Student: The target is ribonuclease VapC from Pseudomonadota.

Target sequence: MIILDTNVVSELMKAEPDEQVIAWLGQQPVASLFTTTITQAEIFYGLSLLPEGRRKQALLEAANLMFIEDLADRILSFDASAAMSYSDILGERRRAGKTMSQFNAQIAAIAQSRGAKLATRNVKDFIDSGIDIVDPWRR

Starting binder sequence: MSREYISLWVPLNRDRSALVEIPLLSEDEEKRLRYGEELGELYREFKKALKDGASSEEEQEEALRRFVERVEELADEIER

Co-folded model of the target and the binder:
């Protein structure tokens, strides 16, 4: 199980996705790709801020295909199990002398509660949190 | 379902992008690593074809069709 964080999902929705990310995607088992309701909320909120026009409509179409079709049954929620992991995630960061945003802590908590890896470009936002991290741009 | 897909945007020109479906394979790790490497190469070649030669919408659509066809052929070859 690999959870795609917001910057990975955003890359897949871009007009010109990075070729290393596309190569990395092709290496993954199809059943292993997940995302979160946290990422879903961030993506759709970011789209709501765009001016009306063809670009916004194209991105809304891409986001709907991603979340409603491609990943429909693989969108993980911040549930009670993840809530129990949340304090452990923040505890590990605090012991390392680091802070973590609430959204990142929730994503990391979902990953820990499921024994999942997290795919992210922002490795330093998640390092020392007690989860396995993969950077699609570097592998 | 024999094959699953994920949707990606790919550029055609400054003003247009196309939505394509990319196969994701349920093969073993060695085959998936080969597929991922060759998929990345096909995407790079597609981008180069757009930059070097596809000046009309017709040529851009043809480059897109060839990219999609080559990706499907690659997936078929890996799955054999």
């Amino acid at each position: 199980m690999i959870i795609l964080d917001t910057n990975v999902v955003s890359e897949l929705m871009k007009a010109e996705p990075d070729e290393q990310v596309i190569a990395w995607l092709g290496q993954q088992p199809v059943a292993s790709l997940f995302t979160t309701t946290i990422t879903q909320a961030e993506i759709f909120y970011g789209l709501s801020l765009l001016p009306e026009g063809r670009r916004k409509q194209a991105l809304l179409e891409a986001a709907n295909l991603m979340f409603i079709e491609d990943l429909a049954d693989r969108i993980l929620s911040f549930d009670a199990s993840a809530a129990m992991s949340y304090s452990d995630i923040l505890g590990e960061r605090r012991r390392a002398g680091k802070t973590m945003s609430q959204f990142n802590a929730q994503i990391a908590a979902i990953a820990q509660s499921r024994g999942a890896k997290l795919a992210t470009r922002n490795v330093k936002d998640f390092i020392d949190s007690g989860i396995d991290i993969v950077d699609p741009w570097r592998r | 379902m024999s094959r699953e897909y994920i949707s990606l945007w790919v550029p055609l020109n400054r003003d247009r992008s196309a939505l394509v479906e990319i196969p994701l394979l349920s093969e073993d790790e060695e085959k998936r690593l080969r597929y991922g490497e060759e998929l990345g190469e096909l995407y790079r070649e597609f981008k180069k074809a757009l930059k070097d030669g596809a000046s009309s919408e017709e040529e851009q659509e043809e480059a897109l069709r060839r990219f999609v066809e080559r990706v499907e052929e690659l997936a078929d070859e890996i799955e054999r």

Tutor: All structures and binding outcomes here are computed predictions, not measurements.

Student: Does the binder replacement Ile6Val strengthen or weaken the complex?

Tutor: It is predicted to weaken it. Ile6, on the binder's first strand, rests against target Leu25, Met66 and Asp70. Valine is one carbon smaller and keeps only Leu25, so reach probably matters here.

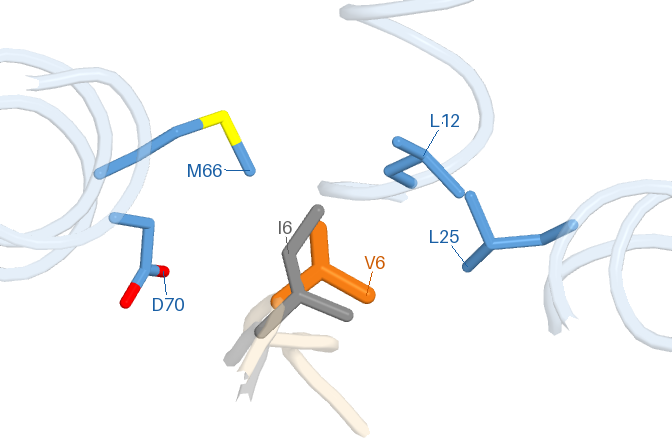
Ile6Val is shown near target Leu12, Leu25, Met66 and Asp70, with the old side chain gray, the new one orange and target residues blue. In every panel, a dashed line is a polar contact in that particular model; the text follows the consensus of the predictions, so the two can differ.

Student: How would you describe the impact of Trp9Phe?

Tutor: Negative, the predictions suggest. On the first strand, tryptophan contacts target Met13, Ala58 and Ala62. Phenylalanine trades Ala62 for Leu59 and adds a backbone hydrogen bond with target Leu12. Losses elsewhere may outweigh that: binder Ile6 leaves target Asp70, and binder Lys47 loses its salt bridge to target Glu19.

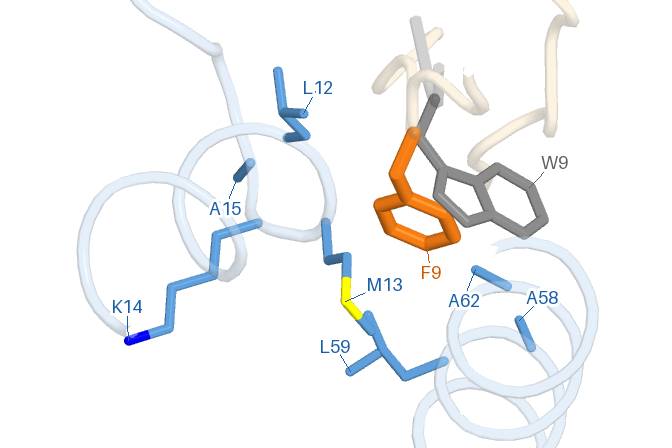
Trp9Phe is shown with target Leu12, Met13, Ala58, Leu59 and Ala62.

Student: Does Ser17Phe improve binding, or is it a liability?

Tutor: It's a predicted liability in this design. Serine, on the second strand, sits against target Ala15, whereas the ring only grazes target Arg55. Binder Lys47 also stops packing against target Glu16.

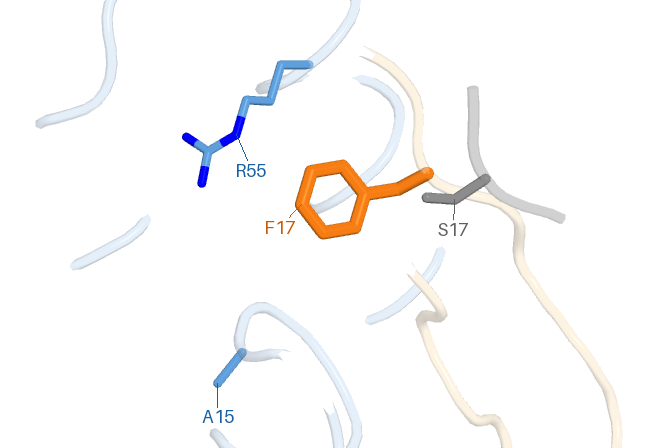
Ser17Phe appears beside target Ala15 and Arg55.

Student: Does Glu4Tyr make the complex stronger or weaker?

Tutor: Neither, as modelled. This loop position keeps its contact with target Val30, while tyrosine also reaches target Asp70 and hydrogen-bonds to its backbone. The contacts don't explain why that brings no benefit.

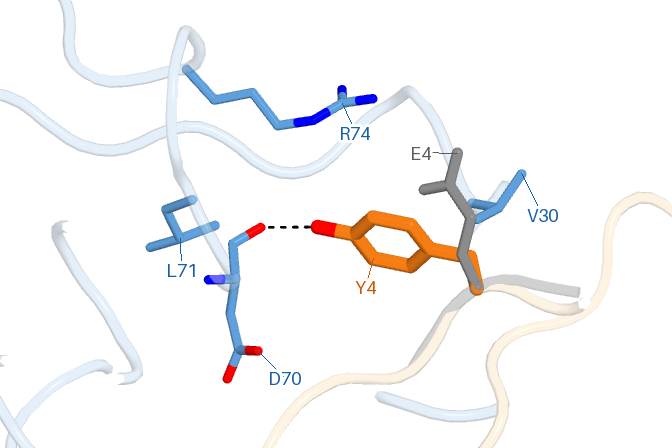
Glu4Tyr is drawn with target Val30, Asp70, Leu71 and Arg74.

Student: What is the impact of combining Trp9Phe/Ser17Phe?

Tutor: Negative, by prediction. Binder Phe9 repeats its earlier contacts, and Phe17 now leans on target Arg55 in place of Ala15. However, binder Glu21 comes close to target Asp70, and their negative charges may repel.

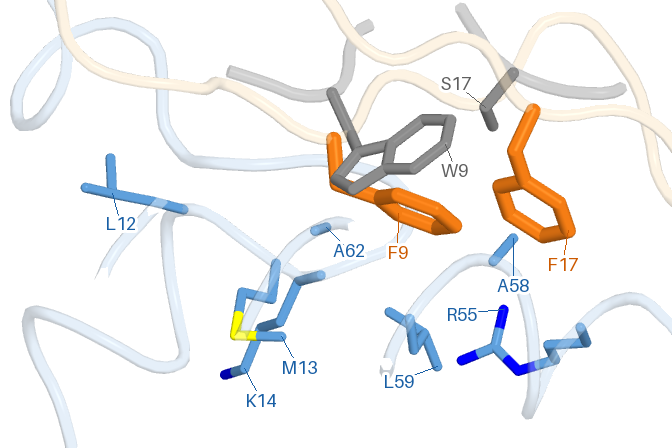
Trp9Phe/Ser17Phe is shown with target Leu12, Met13, Arg55, Ala58 and Leu59.

Student: Is Ser17Trp/Arg44Val an improvement or a liability?

Tutor: A predicted liability. Tryptophan gives up target Ala15 and scarcely reaches Arg55. On the binder's first helix, valine still touches target Glu19 but cannot form arginine's salt bridge with it. Either replacement could be responsible.

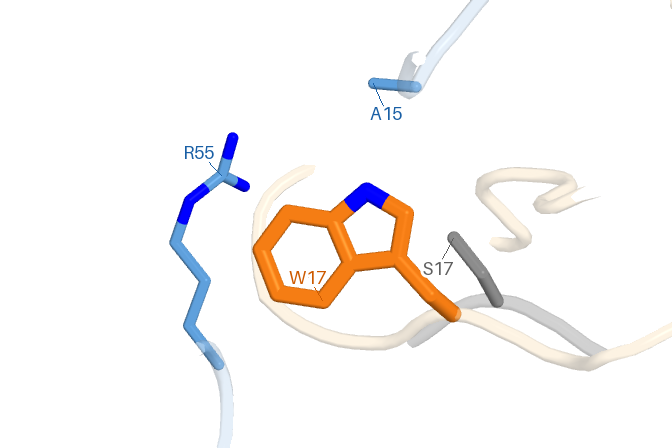
The Ser17Trp replacement appears with target Ala15 and Arg55.

Student: Does Gly36Met strengthen or weaken the complex?

Tutor: It is expected to do neither. Glycine, in the first helix, lies at the fringe of target Ala23, Gly26 and Gln27. Methionine meets target Ala58 and Glu61 instead, with the binder docked differently, so this is no simple filling of a gap.

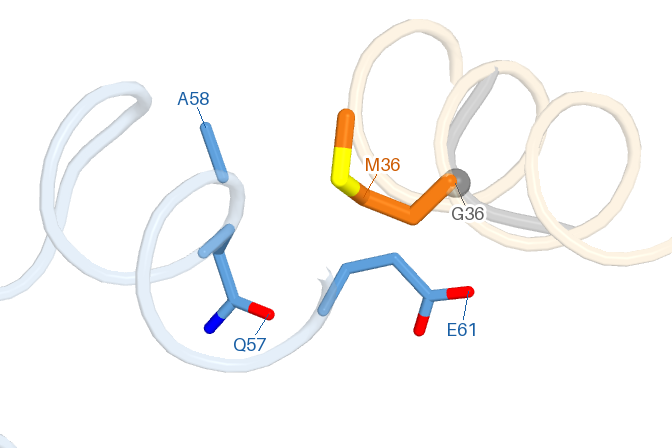
Gly36Met is shown near target Gln57, Ala58 and Glu61, with the old binder laid onto the new pose.

Student: How does Ser7Glu/Trp9Lys affect binding?

Tutor: Negatively, in the predictions. On the first strand, Ser7 hydrogen-bonds to target Asp70 through both backbone and side chain. Glutamate keeps only the backbone bond and puts negative charge beside target Glu69 and Asp70. Lysine makes only glancing contacts in place of tryptophan's packing against target Met13, Ala58 and Ala62. Both changes plausibly hurt.

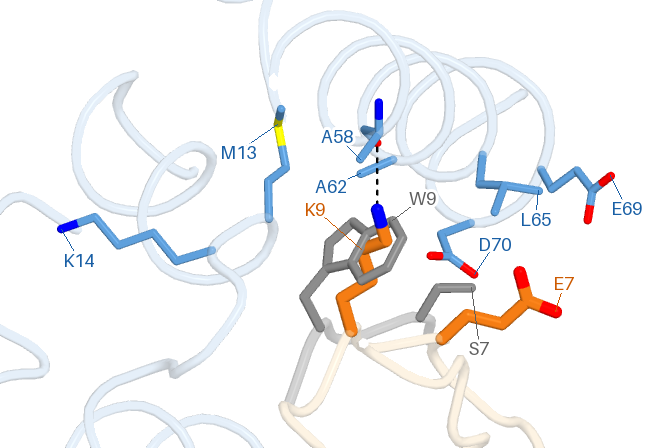
Ser7Glu/Trp9Lys is drawn with target Met13, Ala58, Ala62, Glu69 and Asp70.

Student: Does Ser7Met help, or is it a liability?

Tutor: It's a computed liability. Methionine gains contact with target Leu12, Met13, Ala62, Leu65 and Met66, but sacrifices the side-chain hydrogen bond to Asp70. Binder Ile6 and Leu24 also lose target Leu25. Added hydrophobic contact apparently doesn't replace a small, well-placed hydroxyl.

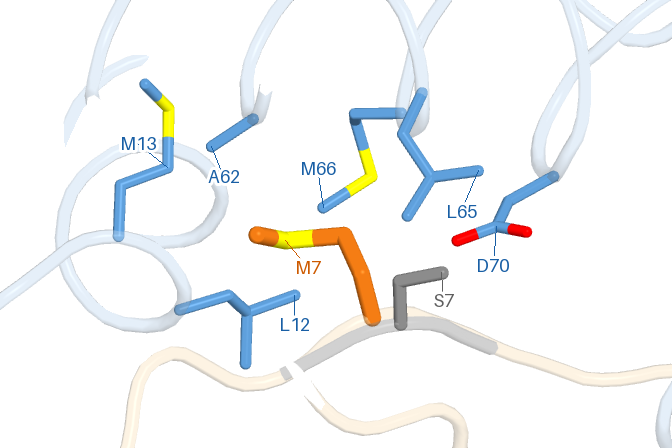
Ser7Met appears among target Leu12, Met13, Ala62, Leu65, Met66 and Asp70.

Student: Does Leu33Val tighten or loosen the complex?

Tutor: Neither, by prediction. Leucine, on the first helix, rests on target Gln27, which the shorter valine only brushes. That contact seems to contribute little.

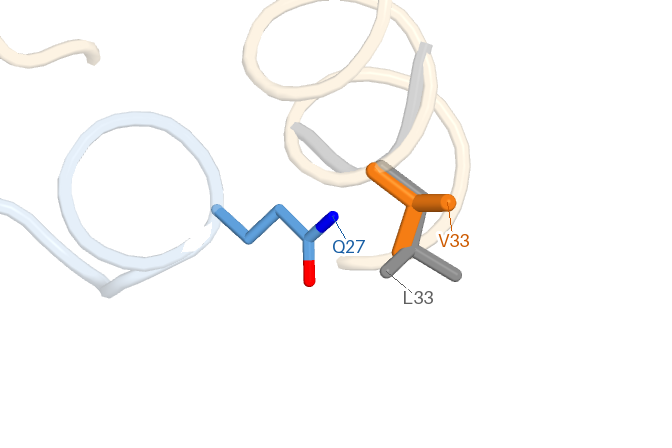
Leu33Val is shown beside target Gln27.

Student: How would you describe the impact of Leu8Met/Leu24Tyr?

Tutor: Negative, as modelled. Leu8 on the first strand contacts target Leu12, Ile22 and Leu25, while Leu24 in a binder loop contacts target Leu25 and Val30. The mutant docks differently, with methionine on target Leu65 and tyrosine on Arg54, Arg55 and Ala58. Neither replacement can be blamed alone.

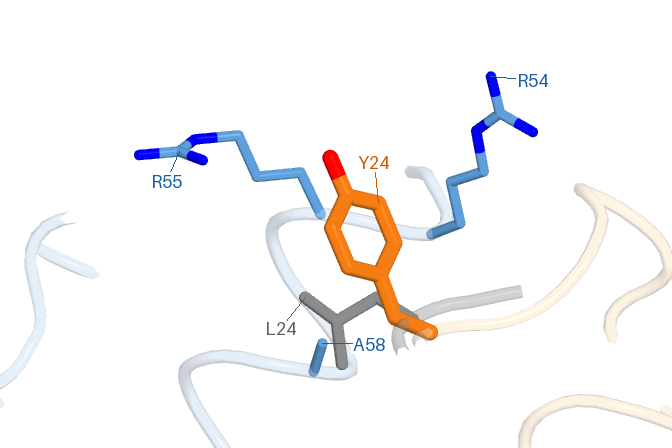
Leu24Tyr is shown near target Arg54, Arg55 and Ala58, with the old binder laid onto the new pose.

Student: Does Trp9Phe/Leu19Ile improve binding, or is it a liability?

Tutor: It improves predicted binding, and this mutant replaces the starting design as the reference. On the second strand, Leu19 touches only target Leu65, whereas isoleucine also reaches Glu61 and Ala62. Binder Phe9 keeps target Met13, Ala58 and Ala62, adding Leu59 and the backbone bond with Leu12. Binder Ile6 shifts onto target Leu12 too.

Since Trp9Phe alone fares worse, Leu19Ile makes the difference when Phe9 is present. Isoleucine branches nearer the backbone, which suits a strand and may fit the target helix better.

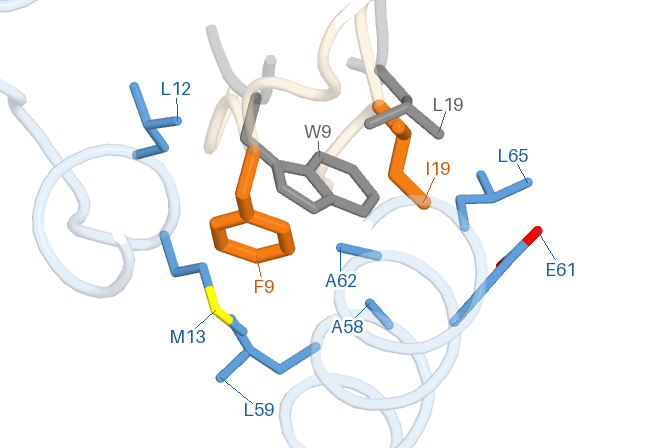
Trp9Phe/Leu19Ile is drawn with target Leu12, Met13, Ala58, Leu59, Glu61, Ala62 and Leu65.

Student: Does Ser26Phe/Arg32Trp strengthen or weaken this reference complex?

Tutor: It is predicted to weaken it greatly. Binder Ser26, in a loop, skims target Val30. Arg32, on the first helix, lies against target Gln27 and Pro29 and hydrogen-bonds to the Gln27 backbone. The mutant cannot be placed reliably, so crowding by the rings or loss of that bond is only a guess.

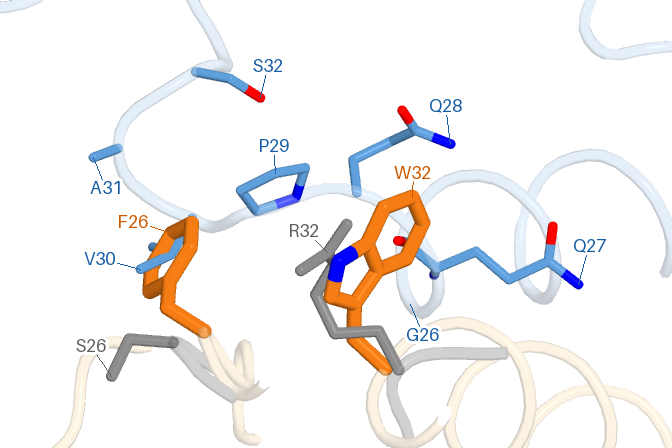
Ser26Phe/Arg32Trp is laid onto the reference pose near target Gln27, Pro29 and Val30.

Student: What impact does Ile6Val have on this reference?

Tutor: A strongly negative one, by prediction. Isoleucine sits against target Leu12, while valine merely grazes Met13. Binder Leu8 also loses target Ile22, suggesting that the strand is seated less well.

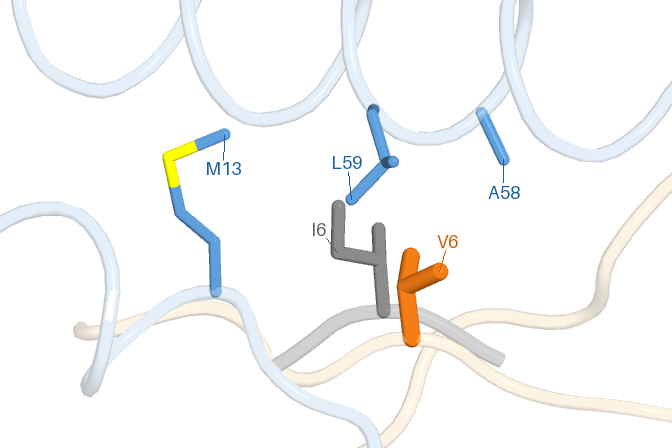
Ile6Val is shown near target Met13, Ala58 and Leu59, with the old binder laid onto the new pose.

Student: Is Glu21Arg an improvement or a liability?

Tutor: A predicted improvement, and it joins the reference. On the second strand, glutamate sits near the like charge of target Asp70. Arginine forms a salt bridge there, probably turning repulsion into attraction, although binder Leu8 loses target Pro17.

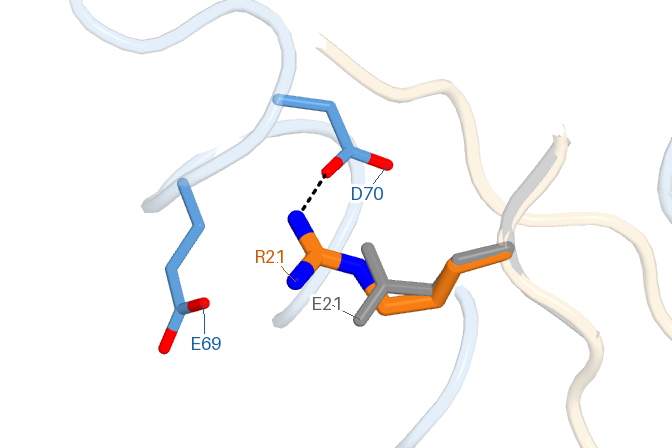
Glu21Arg appears beside target Glu69 and Asp70.

Student: With binder Arg21 present, does Ile6Val strengthen or weaken the complex?

Tutor: It weakens the modelled complex greatly. Isoleucine's packing against target Leu12 dwindles to faint contact with Leu12 and Asp70. Binder Leu8 regains target Pro17, but that apparently cannot offset the shorter side chain.

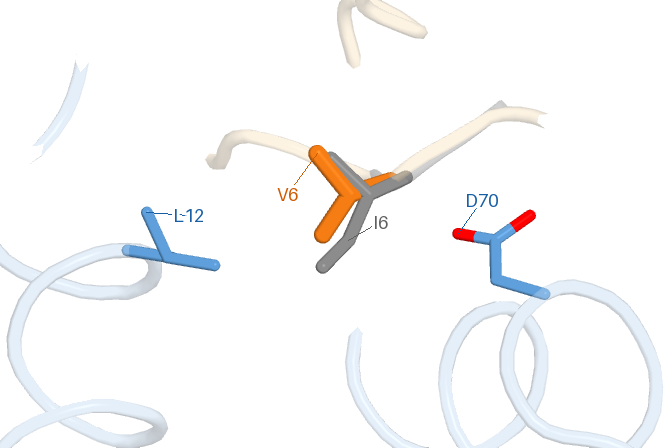
Ile6Val is drawn with target Leu12 and Asp70.

Student: How would you describe the impact of Ser17Phe now?

Tutor: Positive, the predictions say, so it enters the reference. Serine here hardly reaches target Ala58, while phenylalanine lies against Arg54, Arg55 and Ala58. Binder Leu8 also recovers target Pro17.

Aromatic rings can pack well along arginine side chains. In the earlier mutants, a ring here gives up target Ala15 and reaches only Arg55, so the intervening replacements may position it better.

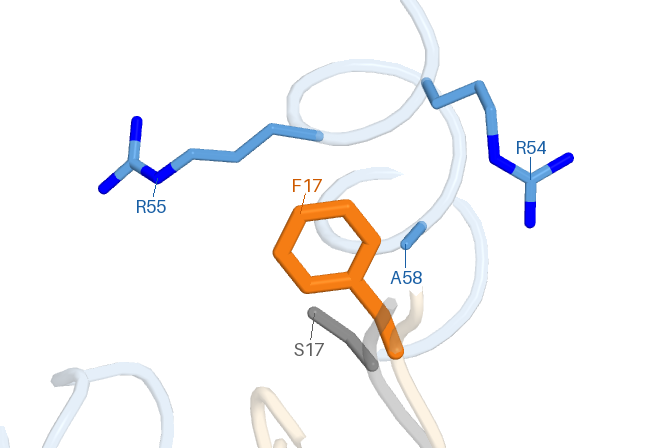
Ser17Phe is shown with target Arg54, Arg55 and Ala58.

Student: Does Ile19Leu/Arg44Lys improve binding, or is it a liability?

Tutor: It's a predicted liability, so the reference stands. Leucine keeps target Ala62 and Leu65 but loses Glu61, while lysine touches target Glu19 just as arginine does. That fits a preference for isoleucine, although the two replacements aren't separated.

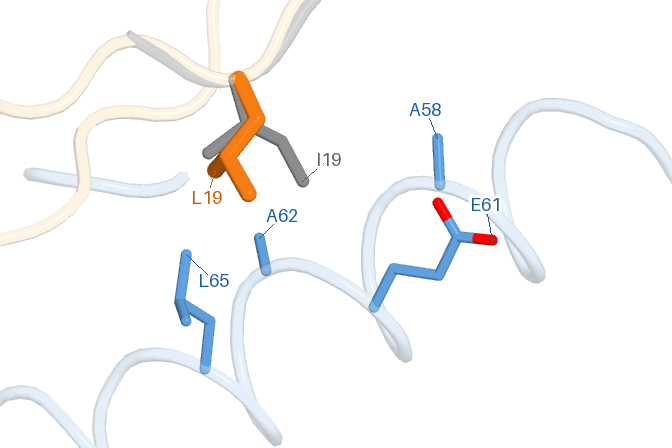
The Ile19Leu replacement appears with target Ala58, Glu61, Ala62 and Leu65.

Student: Which design is best overall?

Tutor: The one carrying Trp9Phe/Ser17Phe/Leu19Ile/Glu21Arg. Its predicted binding is far better than the starting design's, and its interface is modelled with confidence.

Final binder sequence: MSREYISLFVPLNRDRFAIVRIPLLSEDEEKRLRYGEELGELYREFKKALKDGASSEEEQEEALRRFVERVEELADEIER

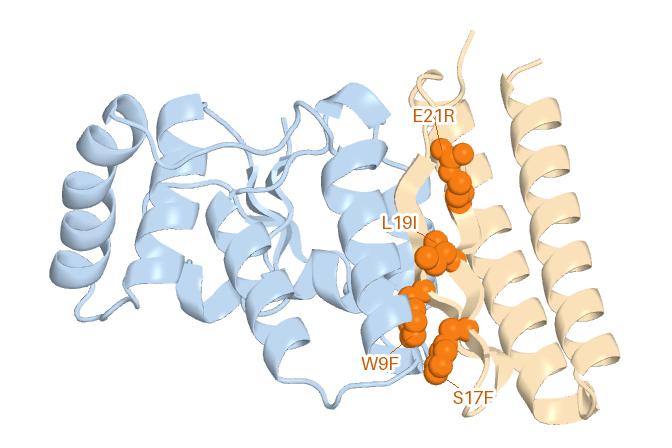
The whole final complex shows the target in pale blue and the binder in pale orange, with side chains that differ from the start as orange spheres.

Student: What does this target want from a binder?

Tutor: The predictions favor closely fitted hydrophobic side chains on both strands. Binder Ile6 and Leu8 cover target Leu12, and binder Phe9, paired with Ile19, covers target Met13 and the helix face from Ala58 to Leu65. At target Asp70, they favor a small hydrogen-bond donor at binder position 7 and a positive charge at 21. With those in place, binder Phe17 helps against target Arg54 and Arg55.

The binder's first helix supplies further contacts, with Arg32 at target Gln27, Leu39 and Tyr43 at target Ile22, and Lys47 at target Glu19, though no mutant isolates their contributions.

The predictions argue against shortening binder Ile6, replacing Ser7 with a long side chain, placing acidic residues near target Asp70, or putting large rings at binder positions 26 and 32 together. They also favor judging each replacement in context, since phenylalanine at binder position 9 or 17 is a setback alone, yet both belong to the best design.